Mutating a minibinder against a bacterial DUF2958 protein

The target was a bacterial DUF2958 domain-containing protein.

Target sequence: MISDYKDERQGRIPRLYQTESIPAEEKLIYHHFFIGDSHWYAAEFDGEDIFFGYAILNGDLQNAEWGYFSLQELKNVKFGPLRVEVDCSWEVKRFQEI

Starting binder sequence: MSALERRLRRDFAKDFERWKKNPEFRDFRVEVGGRPYTGSFRYEGDRVYLAAAADGNPLAIILRNVKSEAEAEAKAKRIWEAYLEQLRQ

Predicted starting complex, target first:
Amino acid sequence: MISDYKDERQGRIPRLYQTESIPAEEKLIYHHFFIGDSHWYAAEFDGEDIFFGYAILNGDLQNAEWGYFSLQELKNVKFGPLRVEVDCSWEVKRFQEI
Amino acid sequence: MSALERRLRRDFAKDFERWKKNPEFRDFRVEVGGRPYTGSFRYEGDRVYLAAAADGNPLAIILRNVKSEAEAEAKAKRIWEAYLEQLRQ
Repeated sequence: MISDYKDERQGRIPRLYQTESIPAEEKLIYHHFFIGDSHWYAAEFDGEDIFFGYAILNGDLQNAEWGYFSLQELKNVKFGPLRVEVDCSWEVKRFQEI
Repeated sequence: MSALERRLRRDFAKDFERWKKNPEFRDFRVEVGGRPYTGSFRYEGDRVYLAAAADGNPLAIILRNVKSEAEAEAKAKRIWEAYLEQLRQ
């Protein structure tokens, strides 16, 4: 459950802007959050609330984009029984490997 | 309601309008609070597509790892029922 997400500060996920010079295809993705066929792939985190990463909304690959998204907003998404989930099997990998 | 949730709802509305034109969607009915509602679903490739709307509240959801059409229909009904109940509270 994303409601249980905690920032593990031992250098696991870069802080905002720390990968600015790294090409998108080479950026490491540390977390995968999802609800239905909507997906968020996190590359940076401010340690508090704001991720930078790649978002696909409702399977729409043509409009998928890099951008900023809020941990708190993800925690609060609720459509009936549907909640944003943490992909507990995620292994850190380069964006191009997705 | 958060900005993210509003964004998702707008995408649901767009997808619902697009999906409802697909003849492969099959209607189903549920009853919530004594009132009947219609939704629709499509099952393909171990996925269920749930397309439903009521009272200006669309839902357009894709779920994976669904192993039969019977499971797809049941899951679609449960989600729509629960969402309708959430909206009425």

Every structure and effect described here was computed by a predictive model rather than measured.

We begin with I61K, in strand 4 of the binder, with the starting design as the reference. A note on this mutation: predicted binding went down sharply. The isoleucine had rested against target L82, and with lysine there was no reliable placement for the binder. A charge probably suited that greasy contact poorly.

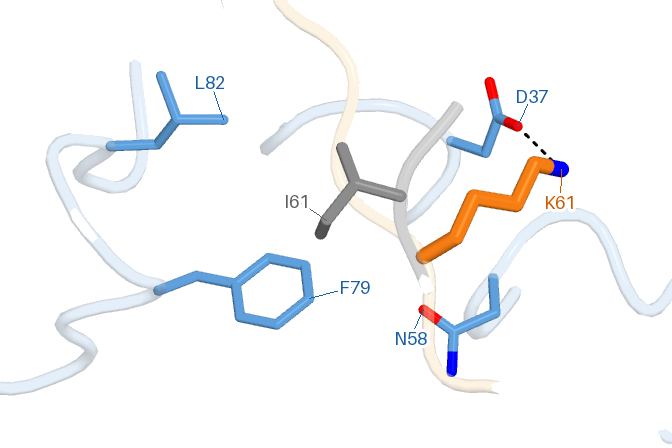
I61K near target D37, N58, F79 and L82, with the old side chain gray, the new one orange and target residues blue. In every panel, a dashed line is a polar contact in that particular model; only those that persist from model to model count as bonds in the text.

According to the prediction, L8I/Y83R made the binder far worse at holding the target. In helix 1, L8 had touched target V77 and F79; in helix 2, Y83 had touched target F79 and G80. No convincing complex emerged, and either mutation could have been responsible.

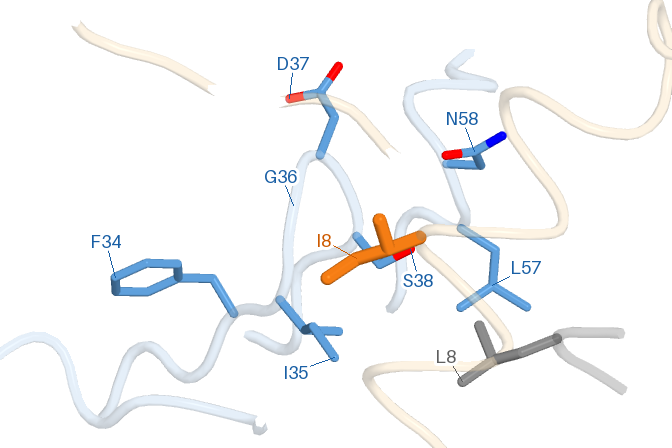
L8I, laid onto the earlier pose, near target I35, S38, L57 and N58.

Honestly, the I62Y mutant looked like a step backward in the model. This strand 4 residue had shared a backbone-to-backbone hydrogen bond with target D37. Tyrosine still hydrogen-bonded to D37 and reached target G36, but the backbone pairing disappeared, as did bonds from binder D15 and A60 to target N58. New contacts elsewhere apparently did not compensate.

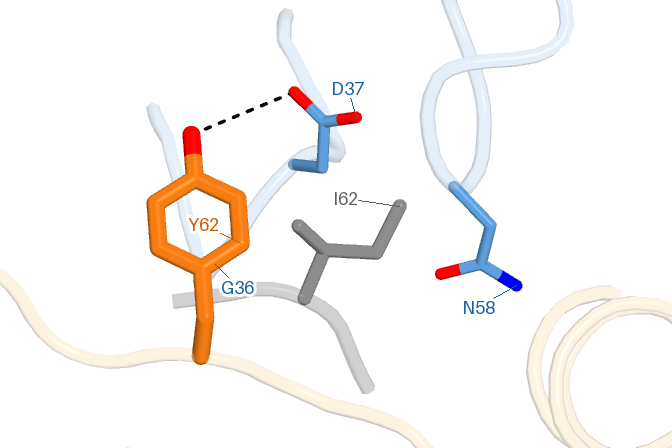
I62Y beside target G36, D37 and N58.

The effect of I79G, in helix 2, was greatly reduced predicted engagement relative to the reference. Isoleucine had covered target P81 and L82, and the mutant found no dependable fit. Glycine removes the side chain and tends to loosen helices, and either could have mattered.

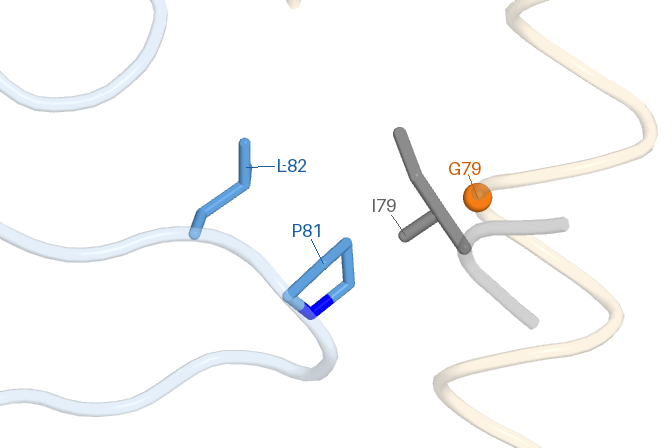
I79G beside target P81 and L82.

A note on I79K/Y83E: computed binding fell steeply. These helix 2 residues had lain along the target loop from F79 to L82. With both charged, the binding arrangement became uncertain, plausibly because that nonpolar stretch offered neither charge a partner.

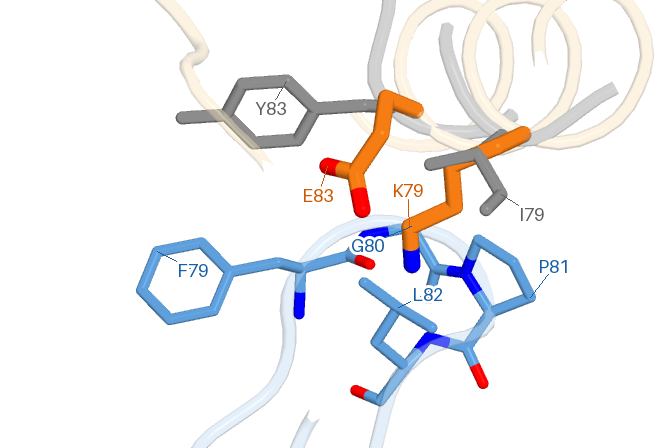
I79K/Y83E, laid onto the earlier pose, near target F79, G80, P81 and L82.

By the prediction, A82R/Y83L left the binder much less able to hold the target. In helix 2, the small A82 had met target P81, next to where Y83 met target F79 and G80. The model could not settle on a complex. Crowding by arginine and loss of the ring were both possible causes.

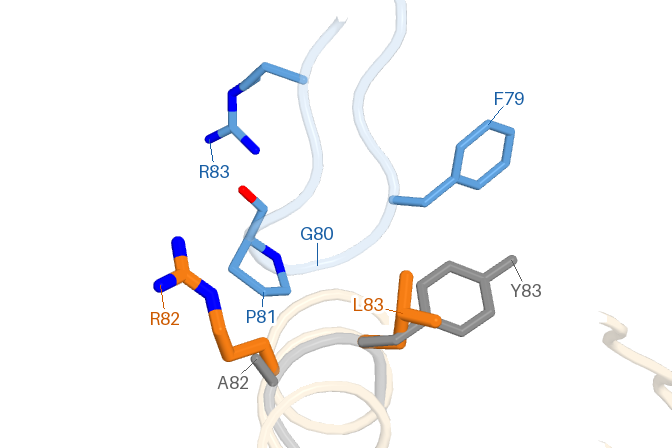
A82R/Y83L, laid onto the earlier pose, near target F79, G80, P81 and R83.

Frankly, the modelled S2Y/F12V mutant looked like a major setback. Binder S2, in a loop, had touched target E73, and F12, in helix 1, had touched target F79. No trustworthy placement remained. Valine may have been too short to replace the ring, though this step did not isolate it.

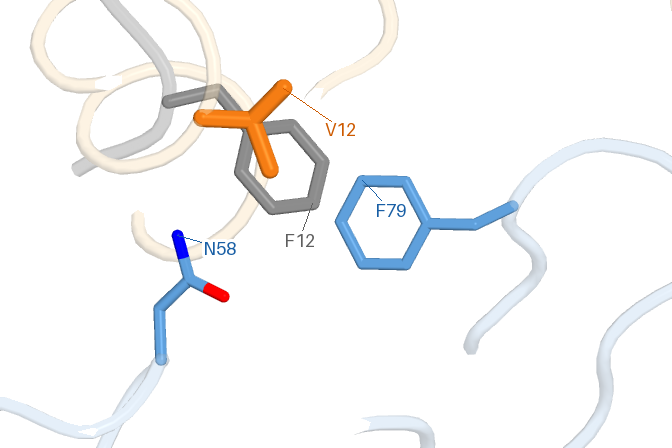
F12V beside target N58 and F79.

With D15T, in helix 1, predicted engagement improved relative to the reference. Threonine kept the hydrogen bond that aspartate had made to target N58, and binder I61 gained a contact with target G36. A neutral partner may have been cheaper to shield from water than a charged one. D15T was carried forward as the new reference.

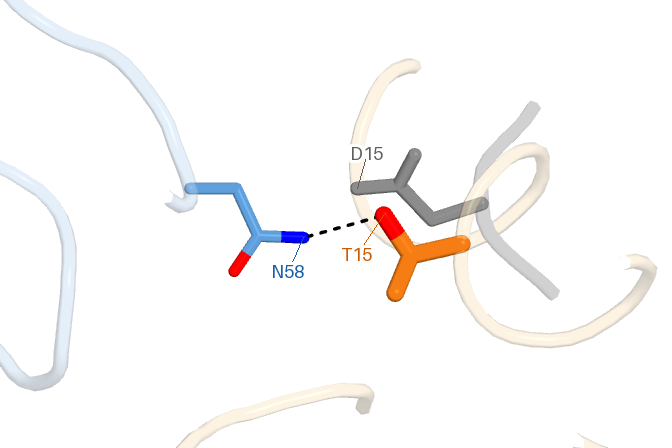
D15T beside target N58.

As for Y83M, predicted binding went down. Methionine stayed against target G80 but no longer met target F79, which also lost its contact with binder L59. The flexible chain seemed a poor substitute for tyrosine at this helix 2 position.

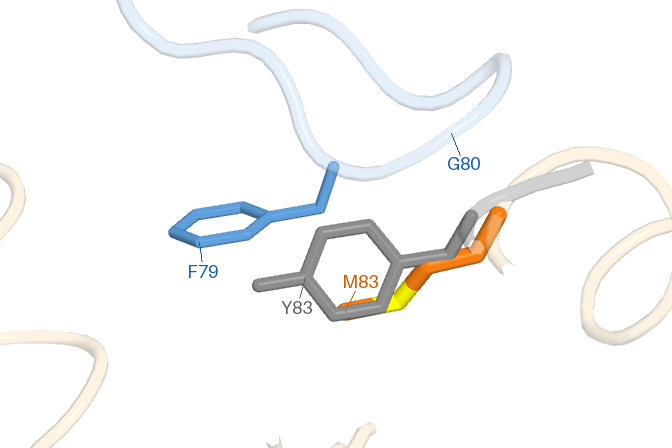
Y83M beside target F79 and G80.

According to the model, I61A made the binder worse at holding the target. In the reference, this strand residue spanned target I35, G36 and L82, whereas alanine only grazed L82. Taken with the lysine result, this suggested a need for both bulk and nonpolar character.

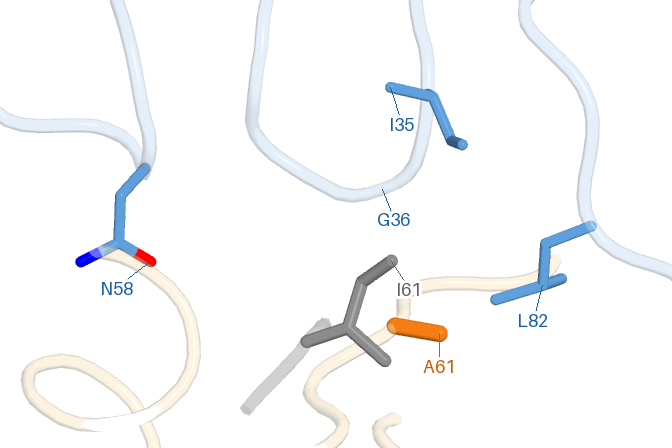
I61A near target I35, G36, N58 and L82.

Honestly, L63N looked like a long step backward in the prediction. This strand 4 leucine had only brushed target G36 and L82. Asparagine still brushed L82, while binder E5 lost touch with target V77. Such small changes did not explain so large an effect.

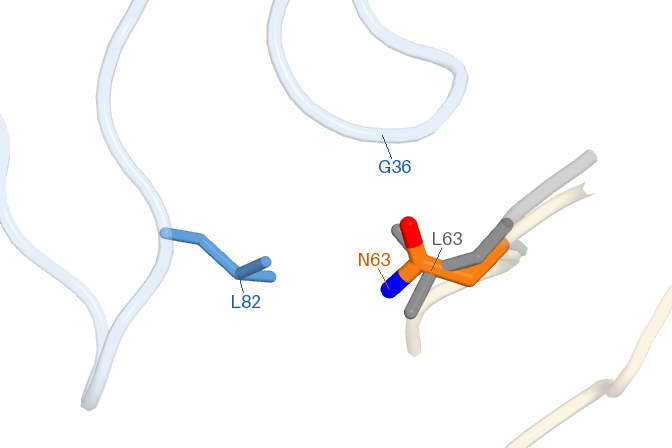
L63N beside target G36 and L82.

The effect of L8D/R64Q on predicted engagement was a large reduction, with no credible docking. Binder L8 had leaned on target V77 and F79, while R64, in strand 4, had no consistent partner in this reference. That made a buried aspartate the likelier culprit, although the two mutations were not separated.

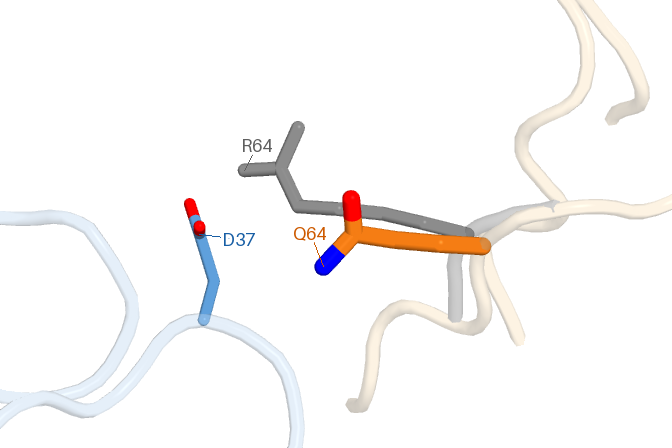
R64Q, laid onto the earlier pose, near target D37.

A note on Y83F: modelled binding dropped a long way. Without its hydroxyl, the ring kept target F79 but lost G80. Binder Q86 also lost its bond to the target K78 backbone, and binder L59 left target F79. Aromatic character alone was apparently insufficient, though the contacts did not explain why methionine had cost less.

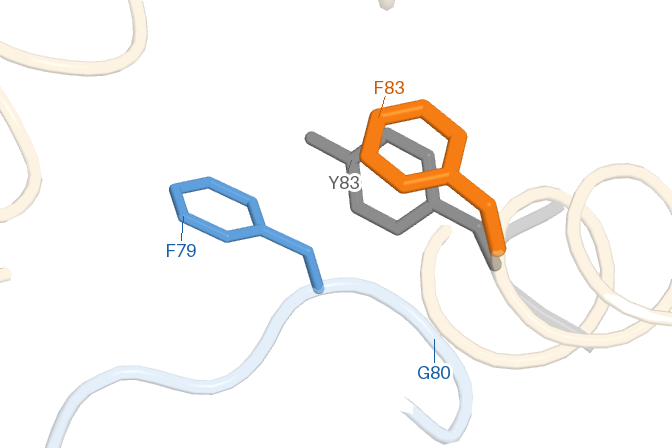
Y83F beside target F79 and G80.

In the prediction, Q86T made the binder far worse at gripping the target. From helix 2, glutamine had hydrogen-bonded to the backbone of target K78 and G80. Threonine merely touched G80, and binder I79 lost target P81. The shorter side chain probably could not reach those backbone groups.

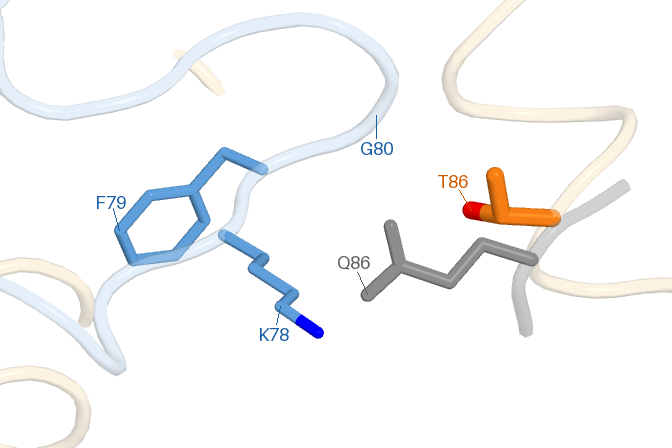
Q86T near target K78, F79 and G80.

The computed E5F mutant, frankly, looked like a setback. In helix 1, glutamate had touched target V77 and bonded to the target K78 backbone. Phenylalanine lay against target F79 instead, and binder Y83 lost target G80. The added nonpolar surface seemingly did not repay those losses.

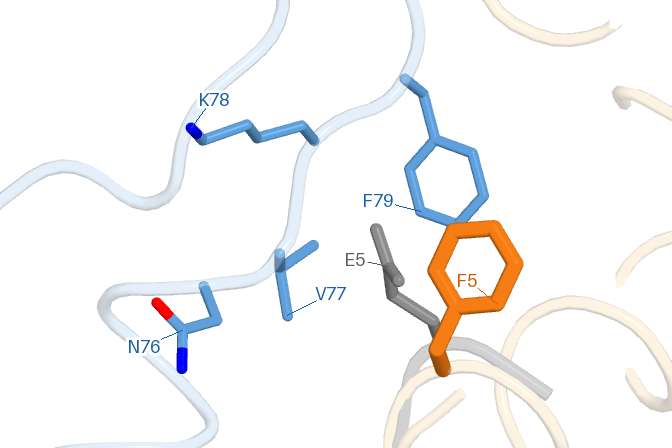
E5F near target N76, V77, K78 and F79.

With A60L/Y83Q, expected engagement was far below that of the reference. Binder A60, in strand 4, had bonded through its backbone to target N58, and Y83 had covered target F79 and G80. The complex became uncertain. Other replacements of Y83 had hurt on their own, but the larger leucine could also have contributed.

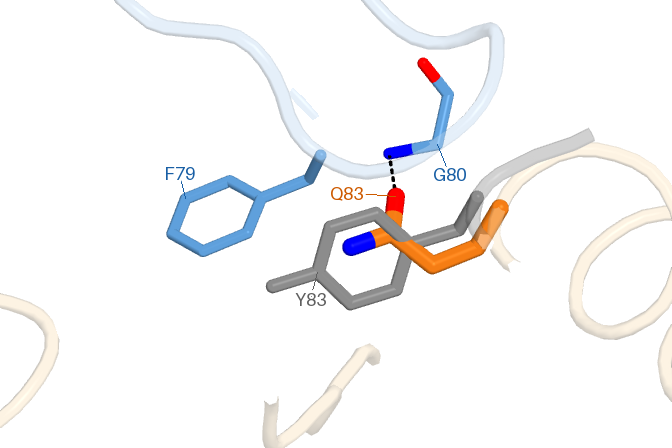
Y83Q beside target F79 and G80.

A note on D11A/F12Y, both in helix 1: predicted binding went up greatly. Position 11 still touched target L57, and position 12 still touched target N58 and F79. Elsewhere, binder L8 gained target W40 and binder L63 settled against target L82, though binder E5 lost target V77. Removing a charge beside a leucine may have helped, as may adding a hydroxyl near an asparagine, but neither could be credited alone. Both mutations joined D15T in the reference.

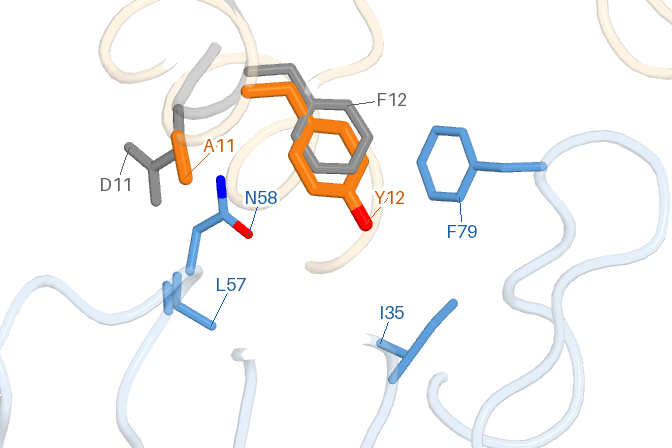
D11A/F12Y near target I35, L57, N58 and F79.

According to the prediction, Y12W made the binder much worse at holding the target. Tryptophan kept the contacts with target N58 and F79 and even added a hydrogen bond to N58, but binder L59 parted from F79. The larger ring may have disturbed the neighboring packing.

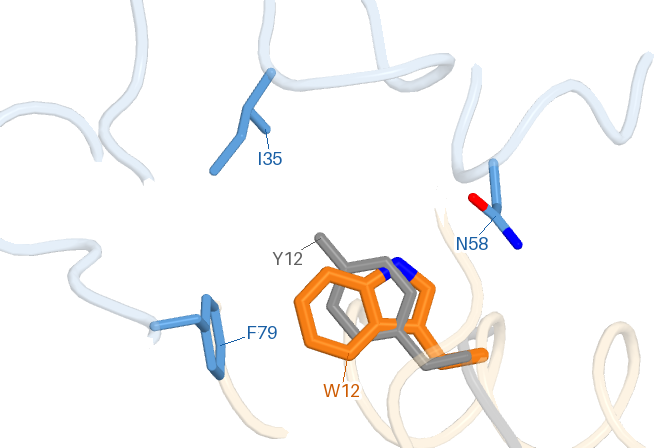
Y12W near target I35, N58 and F79.

Honestly, the L8F/A11L mutant looked like a big step backward in the model. Phenylalanine gained target S38 and L57 while losing V77, and leucine added target N58. Along the same helix, however, binder R9 lost target F79, binder Y12 lost target N58, and binder K14 lost its salt bridge to target D60. The combined bulk may have displaced the helix.

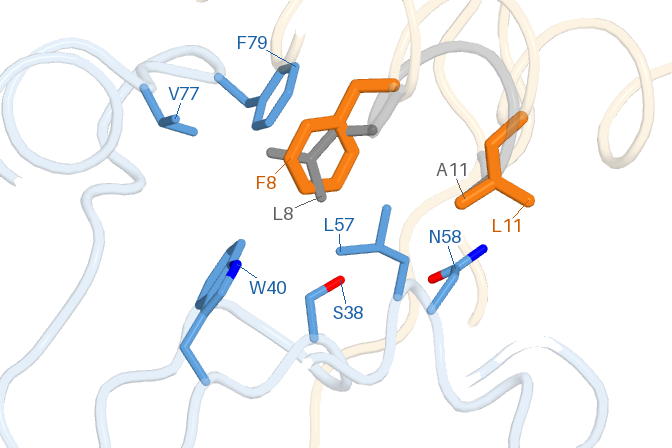
L8F/A11L near target S38, W40, L57, N58, V77 and F79.

The best design overall was D11A/F12Y/D15T, which had a confidently modelled interface and was predicted to bind far better than the start.

Final binder sequence: MSALERRLRRAYAKTFERWKKNPEFRDFRVEVGGRPYTGSFRYEGDRVYLAAAADGNPLAIILRNVKSEAEAEAKAKRIWEAYLEQLRQ

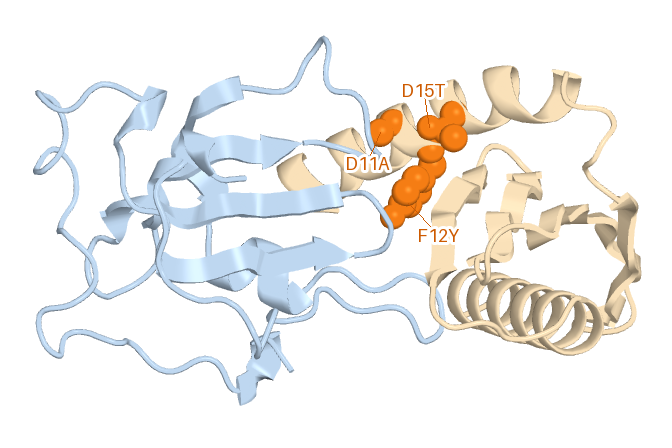
The final complex, with the target pale blue, the binder pale orange and the side chains of D11A/F12Y/D15T as orange spheres.

So what did this target want? The predictions favored nonpolar and aromatic cover for its loop from V77 to L82. Binder L8, Y12, L59 and Y83 gathered around target F79, and binder I61, L63 and I79 around target L82, while binder L4, never varied, lay against target W40 and L74. Tyrosine was the best residue tried at binder position 83, and alanine at 11 with tyrosine at 12 was favored as a pair. For polar contacts, the predictions preferred a neutral threonine at 15 for target N58, and a glutamine at 86 long enough to reach the target backbone.

They argued against putting charges into the nonpolar contacts, shrinking binder positions 61, 79 or 86, making 63 polar, and placing a ring at 5 or 62. They also disfavored tryptophan at 12 and enlarging 8 and 11 together, where new contacts came at the expense of existing ones.